# Redesigning a minibinder against an SCP2 sterol-binding domain protein

The target is the SCP2 sterol-binding domain-containing protein from Candidatus Methanoliparales.

Target sequence: MAEAKDLIEKLVEEGNKVDAAKAALKGFAGKVIGFELEGEDPKTMGIKVADDGSGTFVEGDIGATVFTIVADGEYWVKVMKGEEDVMKGFMSKKYSIKGNMMQATKLQSLFKIIKL

Starting binder sequence: NIYKKLFEEIVEKYGDSPEFPDKASKLFNLVLDKEENETDPEKRAEYSDLLEEFIKMIKEVRAKQ

The two are predicted to dock like this:
């Protein structure tokens, strides 16, 4: 079974190949999207977004983030695979968000563009 | 605004119900999709403002749970 870390790396890799995905991330240029995922080692990882909307996977001490997803890794795998709706899961308290929640809602656009 | 009124009604009717996540996410995602596809900056800003209001109401619902 793919771990959440592996899917985030693949999301970054595949997203960097698709103009629409980079366009979806351009609003985060110069910022880091954070994840704290229980069951992963390291637990803390993120996507550092460049000016053109491309991403770089980072882990460990990722610095300040625009928002951080705090979730079980197994749950987040389901979200990234489209098996769980991001907003429904949030409203059901299946995960939490630290920081700018309005910007976190934009992750759903990325998941529509890049099917894992 | 009709979307704001609809969301307020969902909170009022379903805010303490297990149906809230399903009902609220459908309307939220509809408005989010409209905002993402809107090219007119003024109209897009209107959708963004609505989404921020929805988030405020969602936080209030979650705080009561």
């Amino acid at each position: 079974m793919a771990e959440a870390k592996d899917l985030i790396e693949k999301l970054v890799e595949e997203g960097n190949k698709v103009d629409a995905a980079k366009a979806a991330l351009k609003g985060f240029a110069g910022k880091v999207i954070g994840f704290e995922l229980e069951g992963e080692d390291p637990k803390t990882m993120g996507i550092k977004v460049a000016d053109d909307g491309s991403g770089t996977f980072v882990e460990g001490d990722i610095g300040a983030t625009v928002f951080t997803i705090v979730a079980d890794g197994e749950y987040w795998v389901k979200v990234m695979k489209g098996e769980e709706d991001v907003m429904k899961g949030f409203m059901s308290k299946k995960y939490s968000i630290k920081g700018n929640m309005m910007q976190a809602t934009k992750l759903q656009s990325l998941f529509k563009i890049i099917k894992l | 605004n009709i979307y704001k009124k609809l969301f307020e009604e969902i909170v009022e009717k379903y805010g303490d119900s297990p149906e809230f996540p399903d009902k609220a996410s459908k309307l939220f995602n509809l408005v989010l999709d409209k905002e993402e596809n809107e090219t007119d900056p003024e109209k897009r800003a209107e959708y963004s403002d609505l989404l921020e209001e929805f988030i405020k109401m969602i936080k209030e619902v979650r705080a009561k749970q």

The structures described here are computed, and the effect of each sequence change was inferred from how a structure prediction model judged the interface, not from any measurement.

## 1. D16K

The first mutation, made in the starting design, was D16K. D16 sits in a loop of the binder and had no steady contact with the target, so the mutation swapped a negative charge for a positive one away from the interface.

I'd call D16K neutral for binding the target, as far as the model can tell. K16 found no steady partner on the target either. A charge that reaches nothing probably has little to contribute, whichever its sign. The starting design remained the working design.

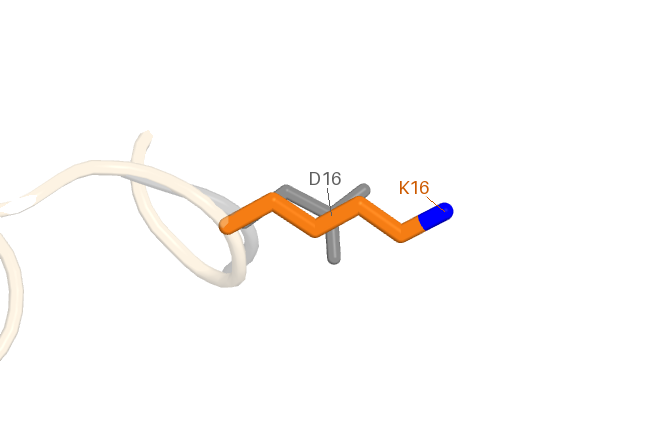
Close-up of D16K, with the old side chain in gray and the new one in orange; no target residue is close enough to be drawn. The close-ups each come from a single predicted structure, whose polar contacts are dashed; the discussion ignores those that don't recur across predictions.

## 2. K59Q

K59 is on the binder's helix 3, where its long side chain lay against the target's M101. K59Q removed the positive charge but kept a fairly long, polar side chain.

After K59Q, the binder was predicted to hold on to the target about as tightly as the working design did. Q59 still rested against the target's M101. M101 is uncharged, so the lysine's charge probably had little to do there. The mutation was not carried forward.

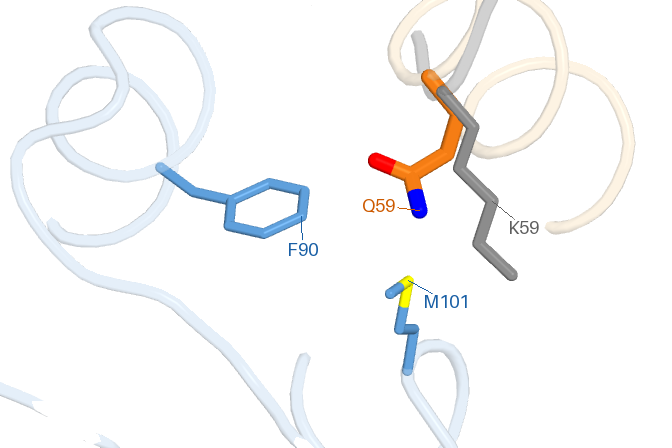
Close-up of K59Q, with the target's F90 and M101 drawn.

## 3. F20W

F20, at the start of the binder's helix 2, only just reached the target's M91. F20W replaced one aromatic side chain with a larger one that can also hydrogen-bond.

With F20W in place, the model had the target engaged better than by the working design. W20 lay firmly against the target's M91 and made a hydrogen bond to its backbone. Nearby, the binder's P21 and S25 lost their contacts with M91, while N29 gained one with the target's M87, L32 one with Q108, and Q65 a hydrogen bond to the backbone of M91. The likely reason is tryptophan's size and added polar group, though the shifts around it may have helped. F20W became part of the working design.

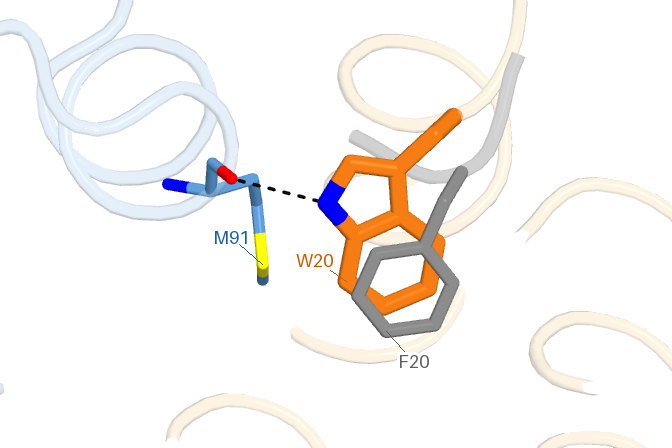
Close-up of F20W, with the target's M91 drawn.

## 4. Q65Y

Q65 is the binder's last residue, in a loop. In the new working design its side chain hydrogen-bonded to the backbone of the target's M91 and lay against S92 and K93. Q65Y put a bulky aromatic ring there.

Tried Q65Y; binding to the target dropped, per model. Y65 kept only a marginal contact with the target's K93, and the hydrogen bond to M91 was gone. Losing that polar contact may explain the result, since the larger ring found nothing to replace it. The working design kept Q65.

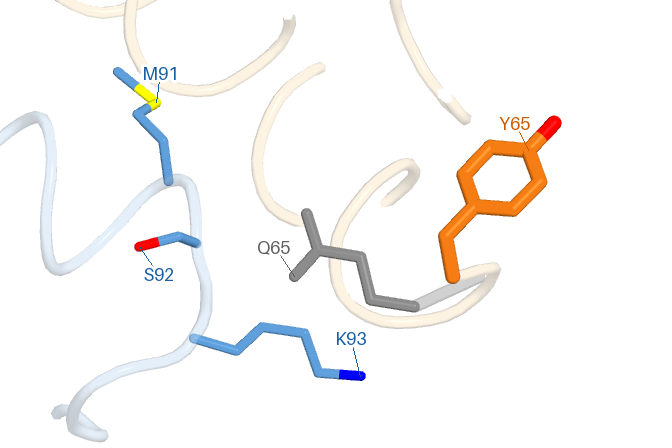
Close-up of Q65Y, with the target's M91, S92 and K93 drawn.

## 5. L32F

L32 lies on the binder's helix 2, where it touched the target's T105 and Q108. L32F kept the position hydrophobic but exchanged a branched side chain for a larger, aromatic one.

Binding verdict from the model, L32F in the binder: improved. F32 met the same two target residues, T105 and Q108, so the list of contacts does not itself account for the gain. A plausible reading is that the larger ring covers more of the surface it shares with them. L32F was carried forward alongside F20W.

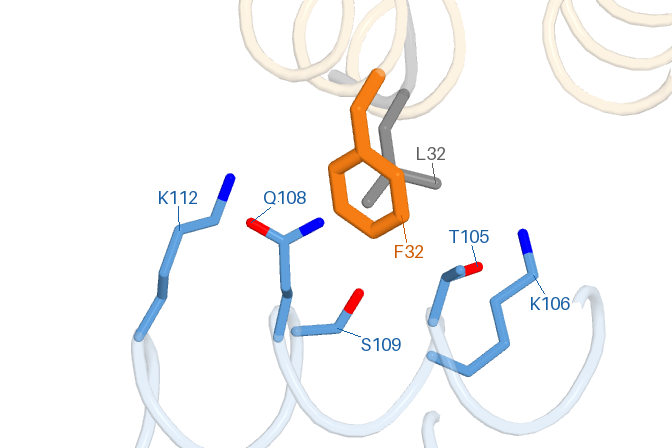
Close-up of L32F, with the target's T105, K106, Q108, S109 and K112 drawn.

## 6. D22E

D22, near the start of the binder's helix 2, formed a salt bridge with the target's K88. D22E kept the negative charge and lengthened the side chain by one carbon.

The interaction between the target and the D22E variant was unaffected, in the model's estimate. E22 made the same salt bridge with the target's K88. With the charge pairing preserved, a small difference in length probably mattered little. The working design kept D22 for now.

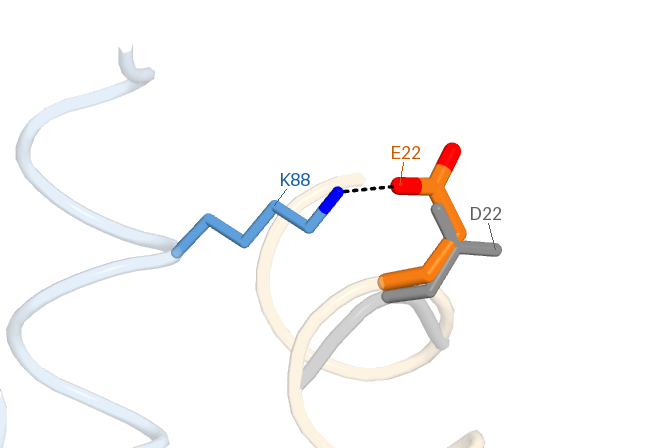
Close-up of D22E, with the target's K88 drawn.

## 7. A24V

A24 is a small residue on the binder's helix 2, set against the target's M91. A24V added bulk at that point without adding polarity or charge.

I'd call A24V a clear loser for binding the target: the model put this mutant far below the working design. V24 still touched the target's M91. Around it, however, the binder's P21 moved its contact from the target's K88 to M91, and Q65 lost its hydrogen bond to the M91 backbone. The likely cause is size, with too little room for valine where alanine fits. The mutation was dropped.

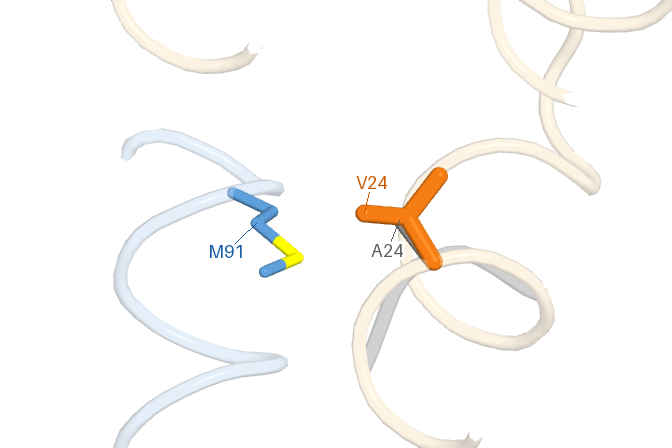
Close-up of A24V, with the target's M91 drawn.

## 8. D22T

This mutant returned to D22 and its salt bridge with the target's K88. D22T removed the charge altogether, leaving a shorter, polar side chain.

After D22T, the binder was expected to hold on to the target about as tightly as the working design did. T22 made a hydrogen bond to the target's K88 in place of the salt bridge. Together with D22E, this suggests that a polar partner for K88 is enough here, and that the charge adds little by itself. D22 stayed.

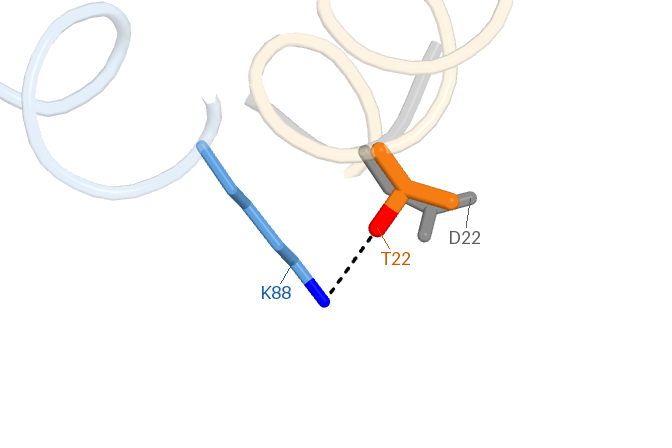
Close-up of D22T, with the target's K88 drawn.

## 9. F28Y

F28, in the middle of the binder's helix 2, was in contact with the target's M87, M91 and T105. F28Y kept the aromatic ring and added a hydroxyl group.

With F28Y in place, the target was engaged as well as by the working design, according to the model. Y28 kept M87 and T105, gained a hydrogen bond to T105 and let go of M91. Elsewhere, the binder's R62 lost a hydrogen bond to the backbone of the target's Y95, Q65 lost its own to the backbone of M91, and P21 shifted from K88 to M91. The new polar contact may have offset these losses. F28 was retained.

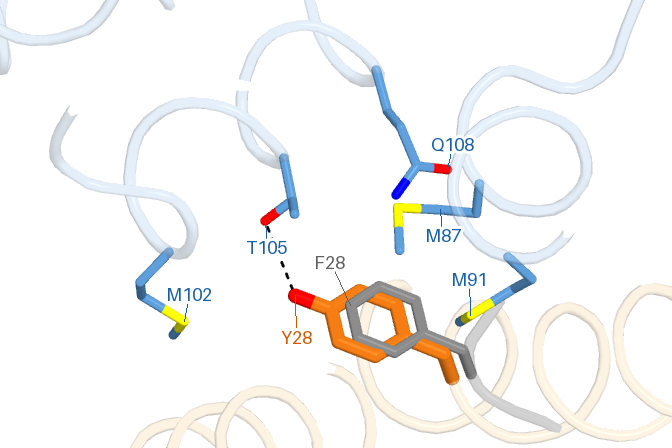
Close-up of F28Y, with the target's M87, M91, M102, T105 and Q108 drawn.

## 10. D33R

D33, further along the binder's helix 2, formed a salt bridge with the target's K112. D33R reversed the charge, placing a positive side chain near a positive target residue.

Tried D33R; binding to the target held steady, per model. R33 had no steady contact with the target, as might be expected of two like charges. That the loss cost so little may be because the binder's E36 also pairs with K112. The mutation was not kept.

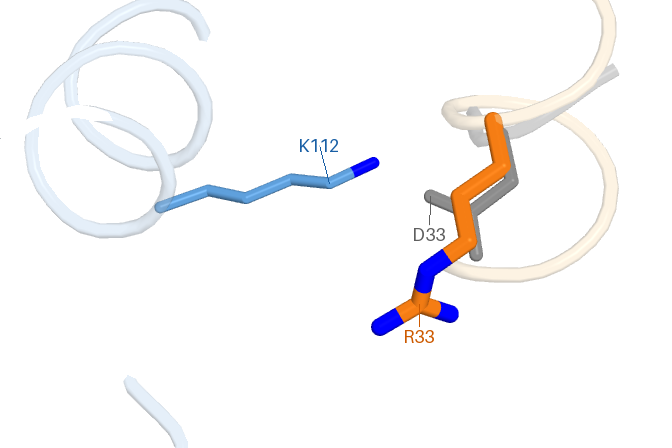
Close-up of D33R, with the target's K112 drawn.

## 11. D22E and I55L

This mutant carried two mutations. D22E came back, again replacing the aspartate that bridged to the target's K88. I55L changed a residue on the binder's helix 3 that lay against the target's M101, keeping it hydrophobic but moving the branch in its side chain.

Binding verdict from the model, D22E and I55L in the binder: improved. E22 kept the salt bridge with K88, while L55 touched the target's M101, M102 and T105. D22E alone had made no real difference in this same working design, so the gain probably comes from I55L, perhaps through leucine's wider set of hydrophobic contacts. An effect of the pair together can't be excluded. Both mutations were carried forward.

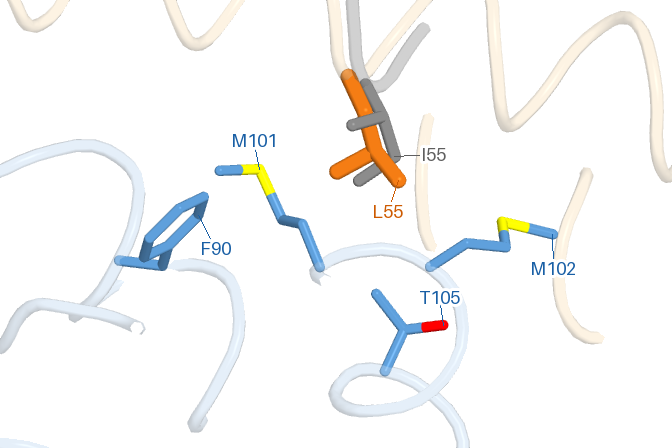
Close-up of I55L, with the target's F90, M101, M102 and T105 drawn.

## 12. F28W

F28 still touched the target's M87, M91 and T105. F28W tested a larger aromatic side chain at that position.

The interaction between the target and the F28W variant was unaffected, by the model's reckoning. W28 kept all three contacts and added a hydrogen bond to the target's Q108. In exchange, the binder's N29 lost its contact with M87, and F32 lost those with T105 and K106. The extra bulk probably displaced these neighbors, cancelling what it gained. F28 stayed.

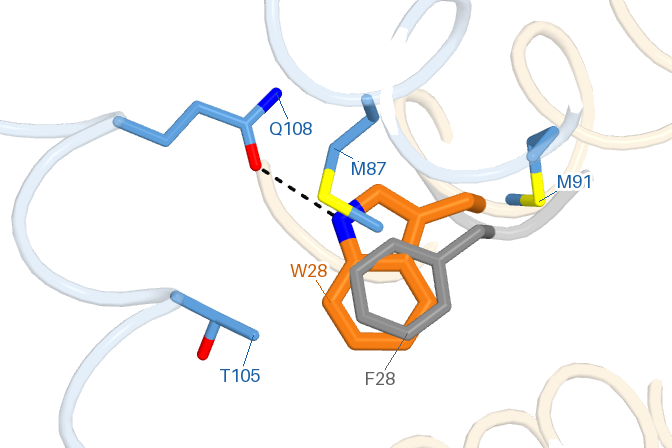
Close-up of F28W, with the target's M87, M91, T105 and Q108 drawn.

## 13. F32Q

F32, introduced earlier, now lay against the target's T105, K106 and Q108. F32Q replaced the aromatic ring with a polar side chain.

I'd call F32Q a loser for binding the target, on the model's evidence. Q32 made hydrogen bonds to the backbone of T105 and to Q108, but its contact with K106 was lost. Those polar contacts apparently did not make up for the hydrophobic surface that phenylalanine had buried. The working design kept F32.

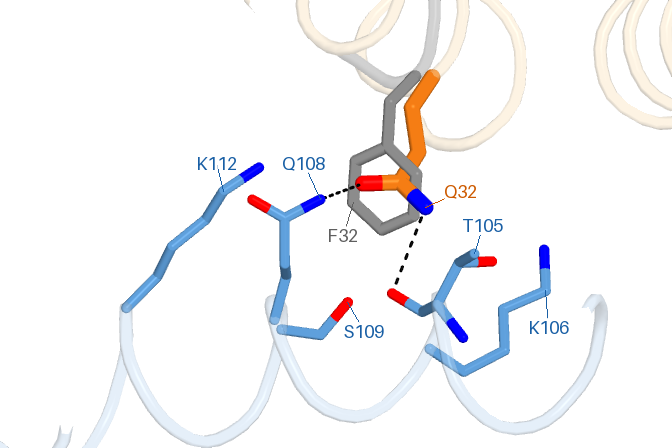
Close-up of F32Q, with the target's T105, K106, Q108, S109 and K112 drawn.

## 14. K59Q

K59Q was tried again, now in a changed background. In this working design K59, on the binder's helix 3, no longer had a steady contact with the target.

After K59Q, the binder was predicted to hold on to the target about as tightly as the working design did. Q59 did lie against the target's M101, yet that contact brought no visible benefit. As before, the position seems tolerant of losing its charge. K59 remained.

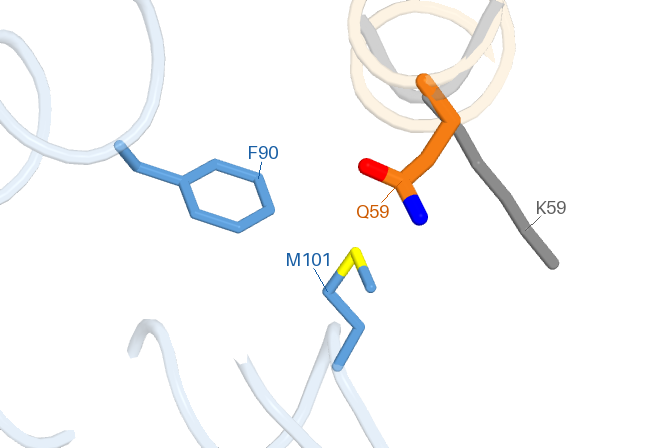
Close-up of K59Q, with the target's F90 and M101 drawn.

## 15. E52Q

E52, on the binder's helix 3, lay against the target's M102. E52Q removed the negative charge while barely changing the side chain's size.

With E52Q in place, the target was engaged as well as by the working design, again per model. Q52 made the same contact with M102. Since M102 carries no charge, the glutamate's charge probably had little to offer it. E52 was left as it was.

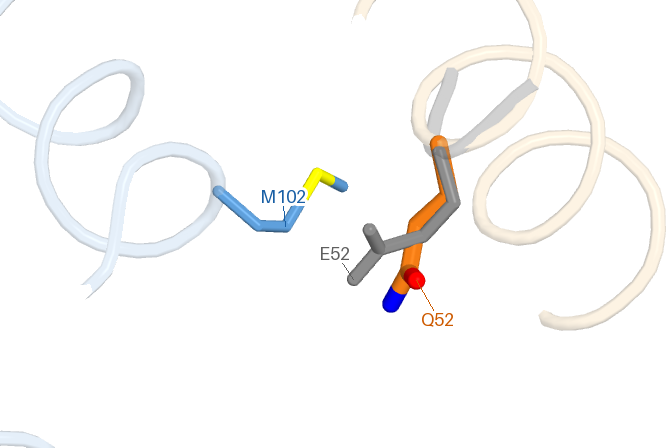
Close-up of E52Q, with the target's M102 drawn.

## 16. A24G

The mutation at this position went the other way in size: A24G took away the small side chain that rested against the target's M91.

Tried A24G; binding to the target held steady, per model. G24 was left with only a slight contact with M91. The methyl group therefore seems to contribute little, which fits with size being what hurt in A24V. The working design kept A24.

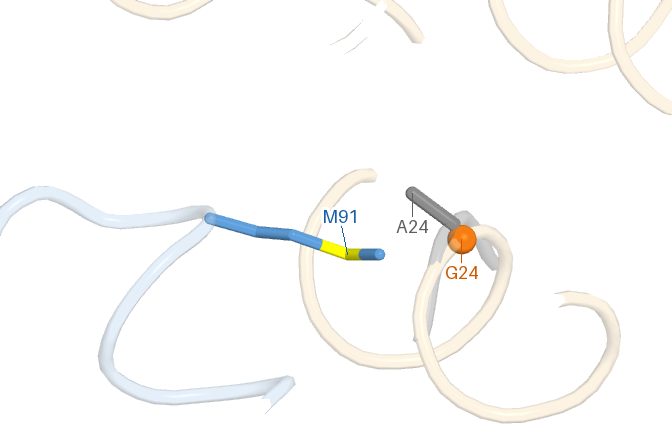
Close-up of A24G, with the target's M91 drawn.

## 17. I58L

I58, on the binder's helix 3, lay against the target's F90 and M91. I58L was the same kind of exchange as I55L, one turn further along the helix.

Binding verdict from the model, I58L in the binder: worsened. L58 touched the same two target residues, so its own contacts don't explain the drop. The binder's P21 moved from K88 to M91, and Q65 lost its hydrogen bond to the M91 backbone, but both changes also accompanied F28Y, which cost nothing. The different side-chain shape may simply fit less well here. I58 was retained.

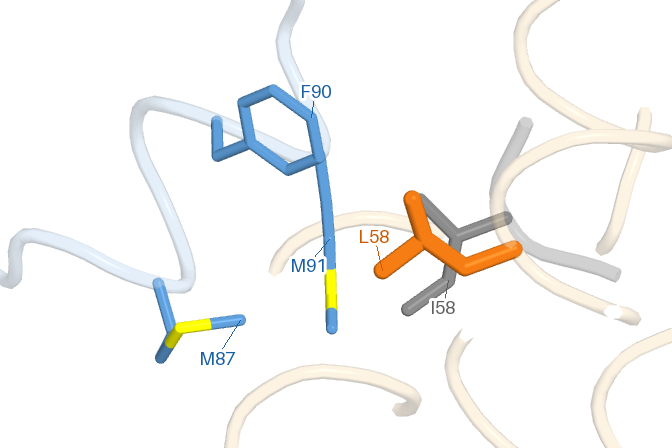
Close-up of I58L, with the target's M87, F90 and M91 drawn.

## The best design

The best design overall was the double mutant from section 11, which carries F20W, D22E, L32F and I55L. Its binding is predicted to be far better than that of the starting design, and the model is confident of its interface.

Final binder sequence: NIYKKLFEEIVEKYGDSPEWPEKASKLFNLVFDKEENETDPEKRAEYSDLLEEFLKMIKEVRAKQ

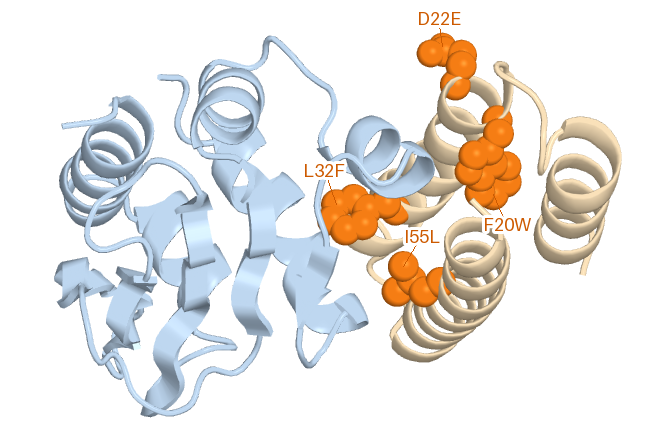
The whole final complex, with the target in pale blue, the binder in pale orange, and the side chains that differ from the start as orange spheres.

## What this target wants from a binder

The predictions favor a hydrophobic core supplied by two binder helices, set against the target's M87, F90, M91, M101, M102 and T105. On helix 2, position 20 gained from tryptophan over phenylalanine. Position 28 accepted phenylalanine, tyrosine or tryptophan equally well; nothing non-aromatic was tried there. Position 32 favored phenylalanine over both leucine and glutamine, so it wants a large hydrophobic side chain, not just hydrogen bonds.

Position 24 should stay small: glycine was tolerated, but valine was predicted to be very costly. On helix 3, leucine looks better than isoleucine at 55, with the caveat that it arrived together with D22E, whereas isoleucine is preferred at 58. Similar residues are not interchangeable along this helix.

The target's lysines invite acidic partners, and the final model pairs E22 with K88, E35 with K106, and D33 and E36 with K112. Even so, no single charge at 22 or 33 proved essential in the predictions, and 35 and 36 were never tested. Charge also mattered little at 52 and 59, beside uncharged methionines. At the end of the chain, Q65 is worth keeping over tyrosine.

What to avoid, then, is bulk at 24, a polar replacement at 32, and the assumption that keeping the same contacts keeps the same predicted binding.